The nanobody covers a patch of β-strands, with the loops and helix beside them, on the UPF0235 protein HUU18_09860 from Phycisphaerae. This surface mixes charged, polar and hydrophobic side chains. All structures and binding changes described here are predictions from a computational model, not observations.

Target sequence: MGDKSGESRGDTRPGGCRIALRVVPGSRRDSIVGWLGERLKVKIAAPPQDGRANQGVIRLLARALGVSEKSVTIINGEHMPEKVVEIAGVDPAWARQRLEGEMSRG

Starting nanobody: QVQLAESGGGLVQPGGSLRLSCSASGGIDILSLVGWYRQAPGKQRELVASILIFPSGATNYADSVKGRFTISRDNVEKRVYLEMNNLKPEDTAVYYCNALRGLSDYWGQGTQVTVSS

Predicted structure:
Amino acid sequence: MGDKSGESRGDTRPGGCRIALRVVPGSRRDSIVGWLGERLKVKIAAPPQDGRANQGVIRLLARALGVSEKSVTIINGEHMPEKVVEIAGVDPAWARQRLEGEMSRG
Amino acid sequence: QVQLAESGGGLVQPGGSLRLSCSASGGIDILSLVGWYRQAPGKQRELVASILIFPSGATNYADSVKGRFTISRDNVEKRVYLEMNNLKPEDTAVYYCNALRGLSDYWGQGTQVTVSS
Repeated sequence: MGDKSGESRGDTRPGGCRIALRVVPGSRRDSIVGWLGERLKVKIAAPPQDGRANQGVIRLLARALGVSEKSVTIINGEHMPEKVVEIAGVDPAWARQRLEGEMSRG
Repeated sequence: QVQLAESGGGLVQPGGSLRLSCSASGGIDILSLVGWYRQAPGKQRELVASILIFPSGATNYADSVKGRFTISRDNVEKRVYLEMNNLKPEDTAVYYCNALRGLSDYWGQGTQVTVSS
């Protein structure tokens, strides 16, 4: 099945996507709100202390995309409302459609 | 439609320094995140450093380069730099500038960095 002689499929960035976020306080539950310019606006109920808001971001995106939380990593802005997350193993076009669908349901 | 251009690669001895530069066709101010990735032959491309362009300038580094590499932006020249100090043979790789705008990734063509006696 997998012939691996000579070439690596990993020499380009296969699979996965990165999402720029703006995190704002939510009151009761986490939700995906919509686009704020080039950033996905999300509401996170948990406070920012002790990494709780970051865990809320990870949980929200993992649930929305149907992936493991281990697949979701905050790669920039850990201590800021403007964050960038990376989601392993997810196609960017598919992710966009799925996230936008969560807005209309929610 | 964003095109990225890297410069500054080359051959350097261990312990030496190089500075990589990245520019974007629409300027860097339209981007969310700019980063440097590297890929050695036969290995997966890995993140080296990233900088959040708007609004905060927050940076992130791979553990293997912390304390040796610095990513920065120049608001006058509209460029992102990777300053690489105390270079080691394991830093040998093609270095790629990468940018995020929304959900769109853009990649440069890469610049070779070789650390060798």

Numbering is sequential along each chain and follows no antibody scheme. Each mutant is built on the best design so far and compared with it. Swapped residues belong to the nanobody, and the partners they contact belong to the target. The starting design cannot be placed on the target with confidence.

## Mutant 1

With Ile51Thr and Phe54Val in CDR2, predicted binding is much stronger. A binding mode emerges in which Val54 rests against Glu82 and Thr51 grazes Asn76. Smaller side chains may help the loop settle, but the uncertain starting pose leaves no earlier contacts to compare. Both swaps are carried forward.

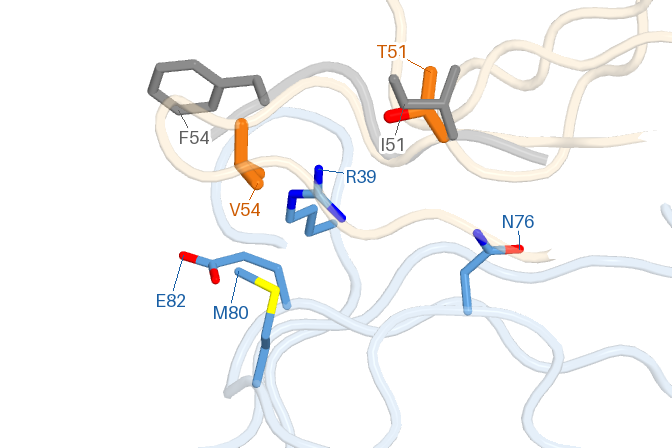
Phe54Val and Ile51Thr near Arg39, Asn76, Met80 and Glu82, with old side chains in gray, new ones in orange and target residues in blue. These views use one predicted model apiece and draw its polar contacts as dashes; the discussion ignores those that don't recur across predictions.

## Mutant 2

Ser56Thr and Gly57Leu, also in CDR2, rank worse and are dropped. Position 56 still brushes Met80, while Leu57 loses the glycine's faint contact with it. Binder Pro55 replaces Val54 against target Glu82, and the Val54 backbone bonds to target Arg39, so losing a flexible glycine may reshape the loop.

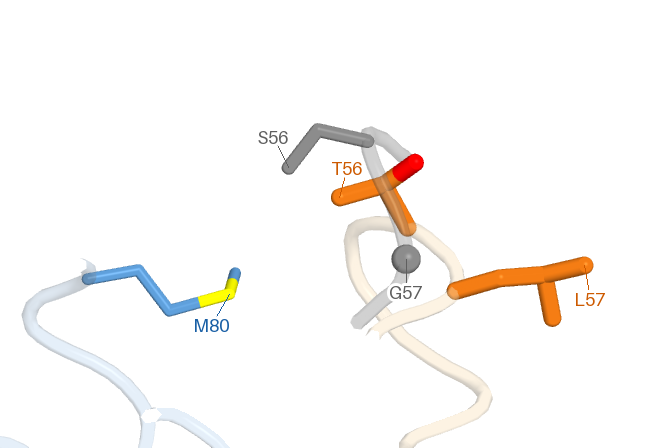
Ser56Thr and Gly57Leu beside target Met80.

## Mutant 3

The CDR1 swaps Ile30His and Leu33Glu are predicted to be beneficial, and both are kept. Leu33 lay against Asn76 and Val84. Glu33 retains the Val84 contact, hydrogen-bonds to Asn76 and forms a salt bridge with Arg18, so an acid seems well matched to this partly polar spot. His30 adds only a light touch on Glu38, and binder Ser32 gains a hydrogen bond to that target residue's backbone.

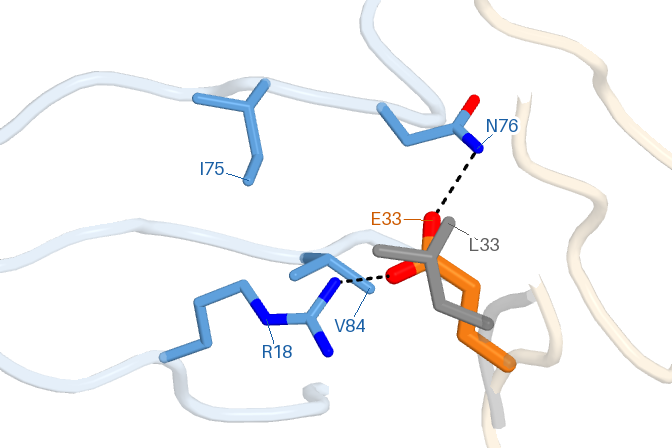
Leu33Glu among target Arg18, Ile75, Asn76 and Val84.

## Mutant 4

Ser32Ala in CDR1 with Arg101Lys in CDR3 is predicted to be neutral, and the pair is not adopted. Ala32 trades the serine's hydrogen bond to Glu38 for packing against Glu38 and Arg39, keeping its backbone bond to Arg39. Lys101 still contacts Glu38 but lacks the arginine's salt bridge. Binder Leu103 also reaches target Ala95 and Leu99, so gains and losses may cancel.

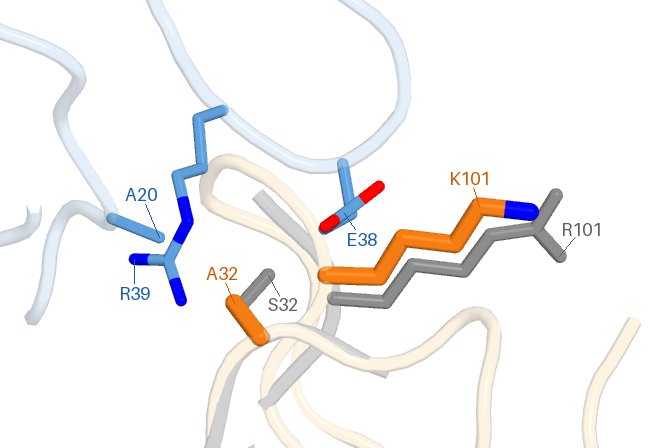
Ser32Ala and Arg101Lys with target Ala20, Glu38 and Arg39.

## Mutant 5

The calculation disfavors Thr51Ile in CDR2 combined with Asn98Ser in CDR3, and neither is kept. Position 51 still skims Asn76, and serine preserves the asparagine's hydrogen bond to Arg18. The contacts do not explain the decline.

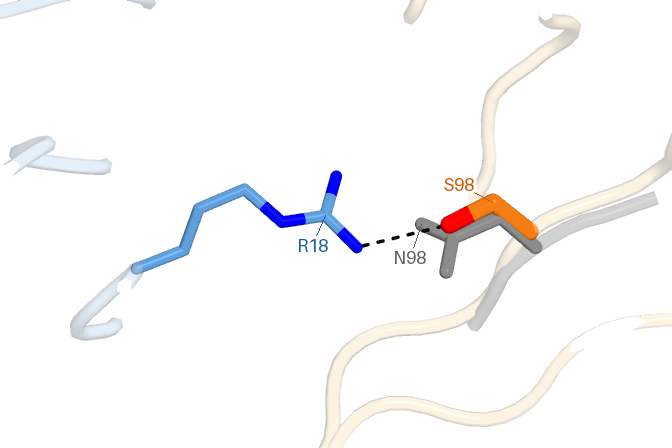
Asn98Ser next to target Arg18.

## Mutant 6

Ser50Tyr in CDR2 and Asp105Gly in CDR3 weaken predicted binding and are discarded. Tyr50 leans on Arg18 in place of the serine's hydrogen bond to Asn76, and Gly105 forfeits the salt bridge with Arg18. The pose moves, and binder Ser32 and Glu33 lose their hydrogen bonds to the target. New hydrophobic contacts with target Val84 and Pro92 apparently do not compensate.

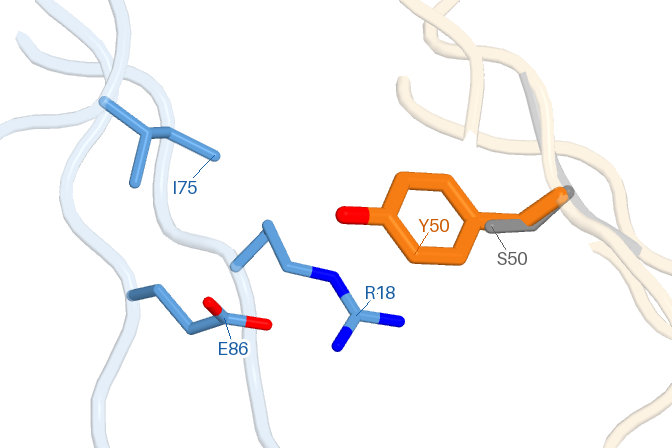
Ser50Tyr near target Arg18, Ile75 and Glu86, with the old binder laid onto the new pose.

## Mutant 7

His30Asn in CDR1 together with Asp105Gly is inferior by the score and is set aside. Position 30 stays at the fringe of Glu38. Gly105 exchanges the Arg18 salt bridge for a faint contact with Asp11, while binder Trp107 meets target Pro14. The missing bridge, a loss shared with mutant 6, is the likeliest cause.

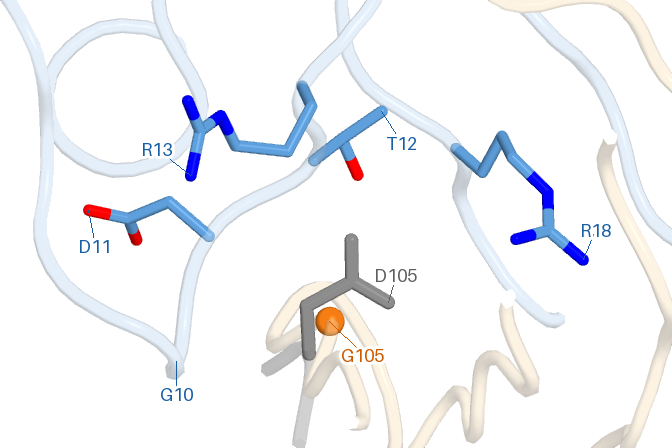
Asp105Gly with target Gly10, Asp11, Thr12, Arg13 and Arg18.

## Mutant 8

Ser32Arg in CDR1 and Thr59Ser in CDR2 rank far worse and are rejected. The model can no longer position the nanobody reliably. Thr59 made only slight contact with Asn76, whereas Ser32 bonded to Glu38 and Arg39. A long, positive side chain may be too much for this close approach near the target's own arginines.

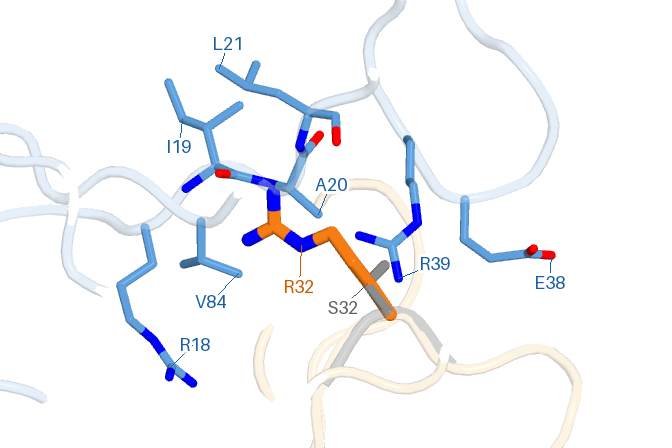
Ser32Arg laid onto the earlier design's pose, near target Arg18, Ala20, Glu38 and Arg39.

## Mutant 9

For Asn98Tyr and Leu103Phe, both in CDR3, predicted binding is much weaker, so neither stays. Tyr98 keeps the hydrogen bond to Arg18 and also lies against it. Phe103 adds Ala95 and Leu99 to the leucine's partners Ile19, Trp35 and Arg96. However, binder Asp105 loses its bridge to target Arg18, suggesting that the added bulk disturbs the loop's fit.

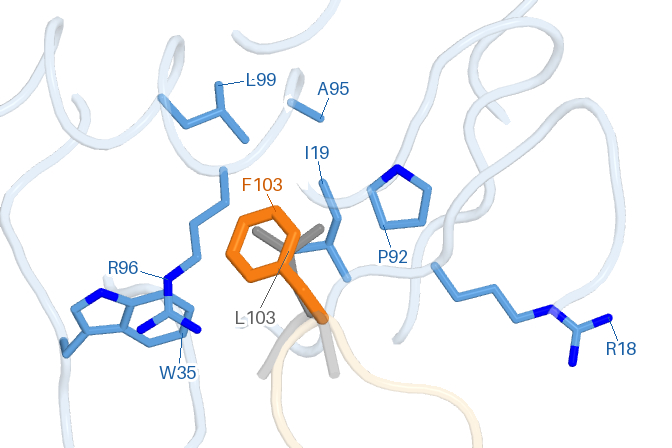
Leu103Phe among target Ile19, Trp35, Ala95, Arg96 and Leu99.

## Mutant 10

The CDR3 pair Leu103Pro and Ser104Gly is strongly disfavored by the calculation and is dropped. Pro103 keeps the leucine's partners, and position 104 shifts its marginal contact from Arg96 to Arg18 and Pro92. Binder Gly102 loses its backbone hydrogen bond to target Ala20, and binder Leu52 leaves target Glu82. Proline restricts the main chain and may spoil its pairing with the target strand.

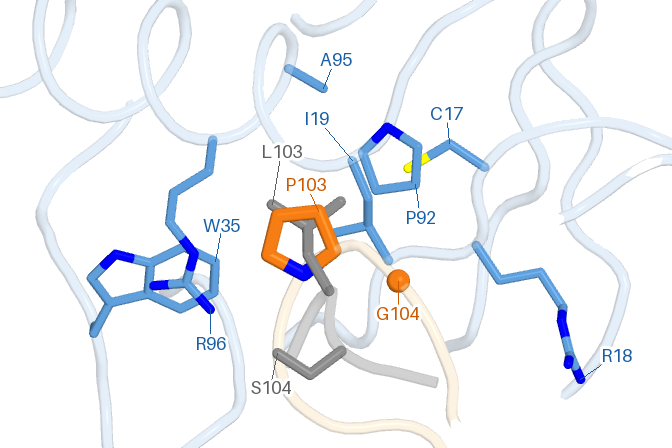
Leu103Pro and Ser104Gly with target Arg18, Ile19, Trp35, Pro92 and Arg96.

## Mutant 11

Ser50Pro and Thr59Pro in CDR2 are predicted to be highly deleterious and are not retained. Pro50 touches Asn76 without the serine's hydrogen bond, and Pro59 loses the threonine's light contact there. Binder Val54 also leaves target Glu82, although some packing is gained elsewhere. Prolines, which lack a backbone NH, probably distort the strands supporting this loop.

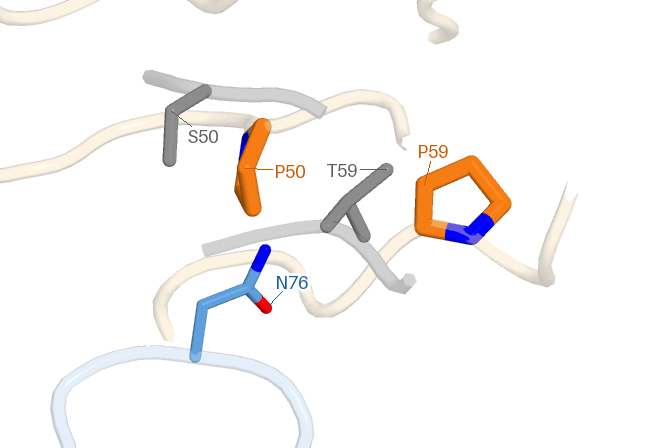
Ser50Pro and Thr59Pro around target Asn76.

## Mutant 12

Ser32Ala in CDR1 with Leu103Ile in CDR3 is superior by the score and becomes the best design so far. Ala32 again replaces a side-chain hydrogen bond with packing against Glu38 and Arg39. Ile103 retains Ile19, Trp35 and Arg96 and adds Cys17 and Ala95, so its branched shape may suit the largely hydrophobic site between strand and helix. Ser32Ala also featured in neutral mutant 4, which hints at a role for isoleucine, but neither swap is tested alone.

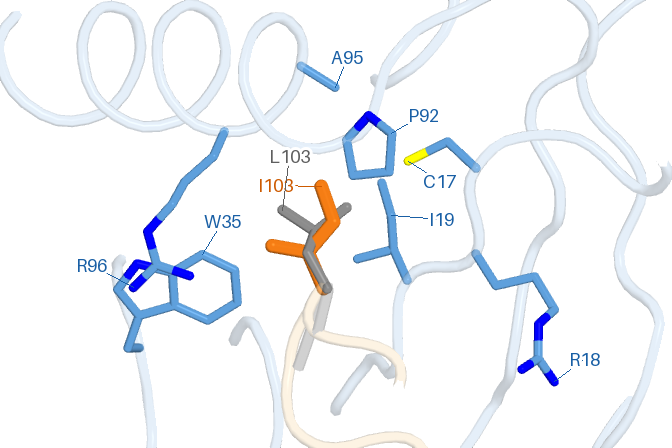
Leu103Ile among target Cys17, Ile19, Trp35, Ala95 and Arg96.

## Mutant 13

Asp29Ser in CDR1 and Val54His in CDR2 rank worse and are left behind. Position 29 has no lasting contact in either form. His54 keeps the valine's packing against Glu82 and adds both a hydrogen bond to it and a contact with Met80. These gains leave the poorer result unexplained.

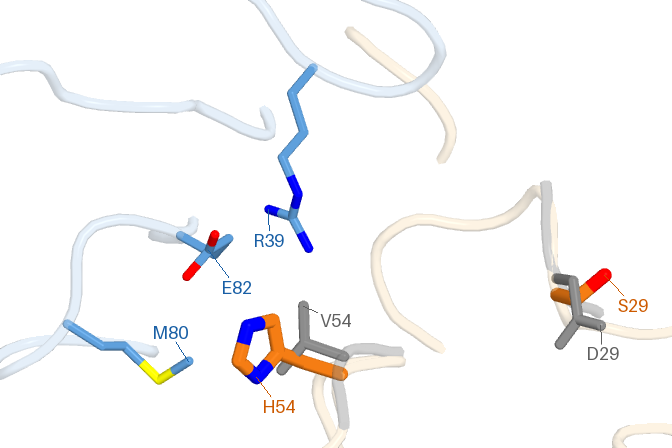
Val54His and Asp29Ser, shown with target Arg39, Met80 and Glu82.

## Mutant 14

Predicted binding is weaker with the CDR2 swaps Ile53Glu and Ala58Leu, which are discarded. Glu53 merely grazes Arg39, as isoleucine did, and forms no salt bridge. Leu58 loses the alanine's backbone hydrogen bond to Asn76, and binder Asn60 loses its bond to the backbone of target Ile75. The larger leucine may hold this segment away from the target strand.

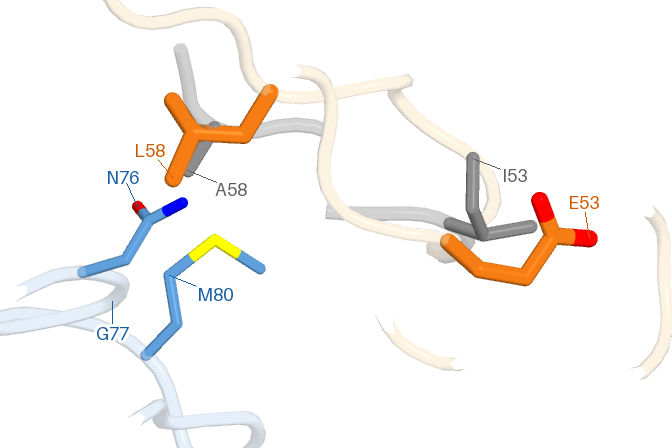
Ala58Leu and Ile53Glu with target Asn76, Gly77 and Met80.

## Mutant 15

Glu33Gly in CDR1 and Leu100Ile in CDR3 are far inferior by the score and are rejected. Glycine gives up the glutamate's contacts with Arg18, Asn76 and Val84, and Ile100 keeps Arg18 and Val84 but loses Ala20. Binder Ala32 packs less well, and framework Tyr37 switches its hydrogen bond from target Arg18 to Glu86. New contacts from framework Arg45 seem a poor exchange for this central network.

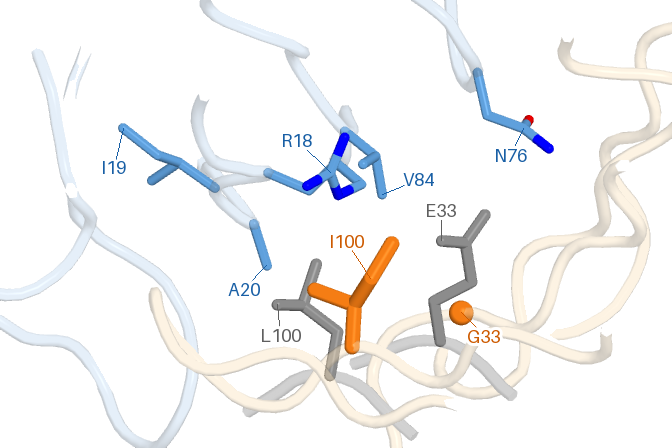
Leu100Ile and Glu33Gly near target Arg18, Ala20, Asn76 and Val84.

## Mutant 16

Arg101Pro and Asp105Met in CDR3 greatly weaken predicted binding, and both are dropped. Met105 lies against Gly16 and Arg18 but, being uncharged, cannot replace the salt bridge. Pro101 retains little of the arginine's contact with Glu38, and binder Gly102 loses its backbone bond to that same target residue. Both charge pairing and loop shape probably suffer.

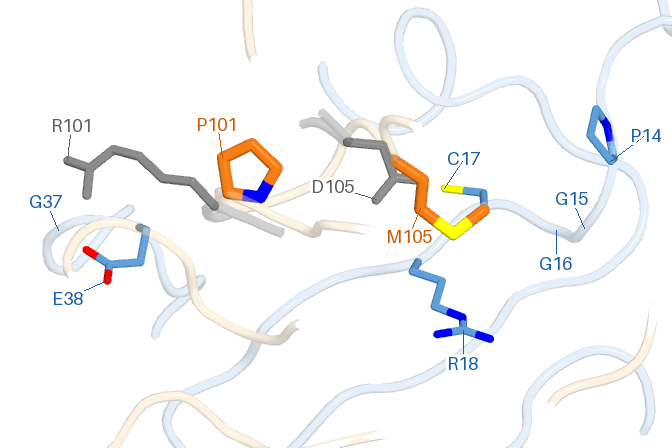
Asp105Met and Arg101Pro with target Gly16, Arg18, Gly37 and Glu38.

## Mutant 17

The calculation strongly disfavors Asn98Ser with Leu100Phe in CDR3, and the pair is not kept. Ser98 still bonds to Arg18, and Phe100 meets Arg18, Ala20 and Val84 as leucine did. Binder Ala32 and Leu52 lose packing against target Arg39 and Glu82, respectively. The ring may prop the surfaces apart, though Asn98Ser also accompanied the decline in mutant 5.

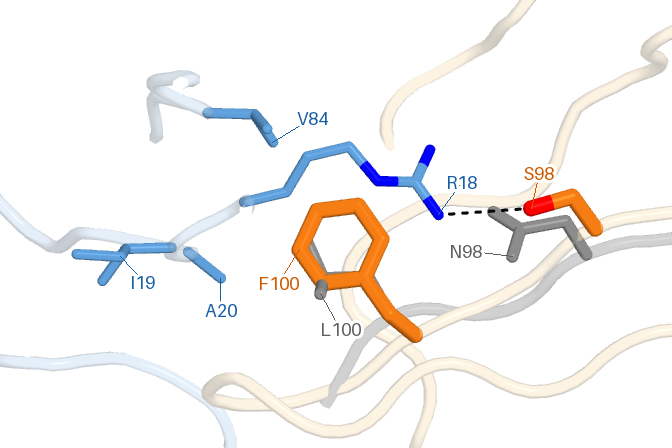
Leu100Phe and Asn98Ser beside target Arg18, Ile19, Ala20 and Val84.

## Mutant 18

Ile103Pro and Ser104Asp in CDR3 rank far worse and are set aside. Asp104 turns a marginal contact with Arg96 into a salt bridge, but Pro103 loses Cys17, Ile19 and Ala95, keeping only Trp35 and Arg96. As in mutant 10, proline appears ill suited here, and the new bridge does not rescue the design.

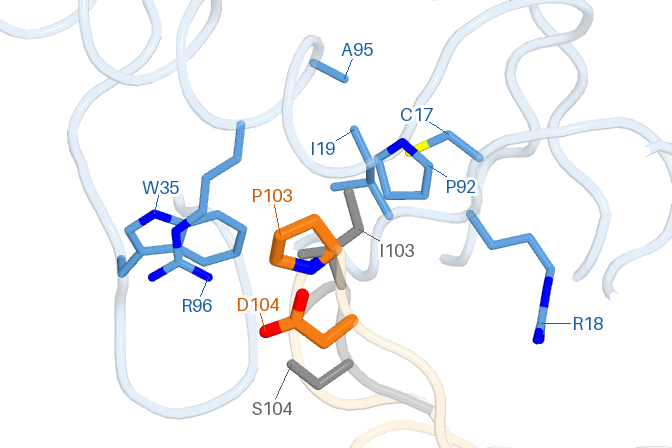
Ile103Pro and Ser104Asp with target Cys17, Ile19, Trp35, Ala95 and Arg96.

## Mutant 19

Leu52Val in CDR2 and Leu100Ile in CDR3 are predicted to be severely deleterious and are not adopted. The shorter Val52 keeps Glu82 but no longer reaches Asn76 or Met80, and Ile100 loses Val84. The nanobody shifts, breaking the salt bridge from its Glu33 to target Arg18 and the backbone bond from its Ala58 to target Asn76. Leucine's reach and shape may help hold the pose.

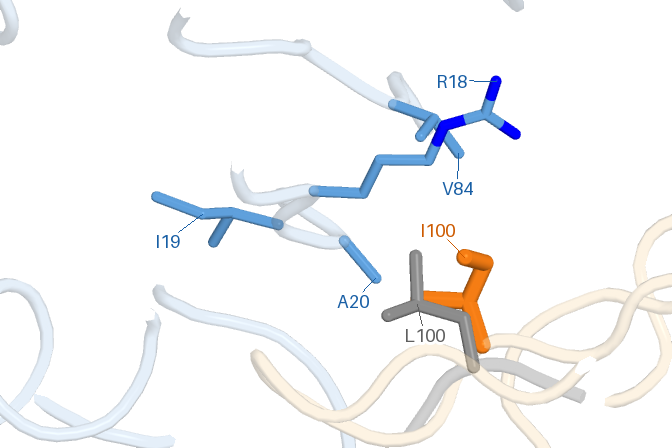
Leu100Ile near target Arg18, Ile19, Ala20 and Val84.

## What the predictions favor

Mutant 12 is the best design overall, with a confidently modelled interface and much stronger predicted binding than the start. It carries Ile30His, Ser32Ala, Leu33Glu, Ile51Thr, Phe54Val and Leu103Ile.

Final nanobody: QVQLAESGGGLVQPGGSLRLSCSASGGIDHLAEVGWYRQAPGKQRELVASTLIVPSGATNYADSVKGRFTISRDNVEKRVYLEMNNLKPEDTAVYYCNALRGISDYWGQGTQVTVSS

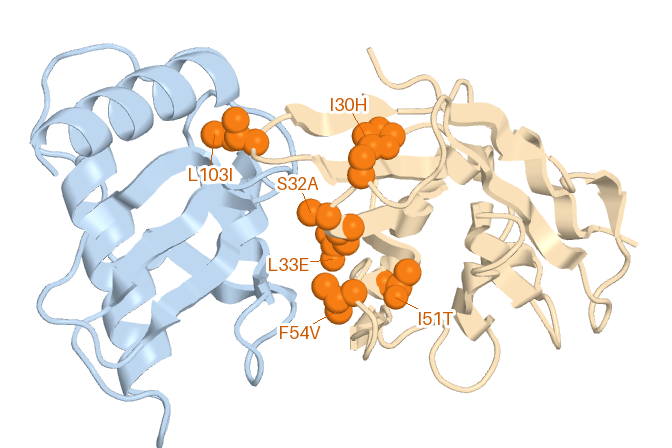
The final complex, with the target in pale blue, the nanobody in pale orange and side chains that differ from the start as orange spheres.

Because swaps come in pairs, preferences at single positions are inferences. The predictions favor surrounding target Arg18 with acids at binder positions 33 and 105, supported by hydrogen bonds from binder Tyr37 and Asn98. They also favor aliphatic side chains of the right shape: isoleucine at 103 against target Ile19, Trp35 and the helix, leucine at 100 over Ala20 and Val84, and leucine at 52 with valine at 54 near Glu82. Small residues at binder positions 32, 58 and 102 appear to let the backbone hydrogen-bond directly to the target.

Changes to avoid, by these predictions, are removal of either acid, prolines in the contacting stretches of CDR2 and CDR3, bulky residues at binder positions 32 and 58, and aromatic rings at 100 and 103. Extra contacts offer little predicted benefit when the Arg18 salt bridges or backbone hydrogen bonds are lost.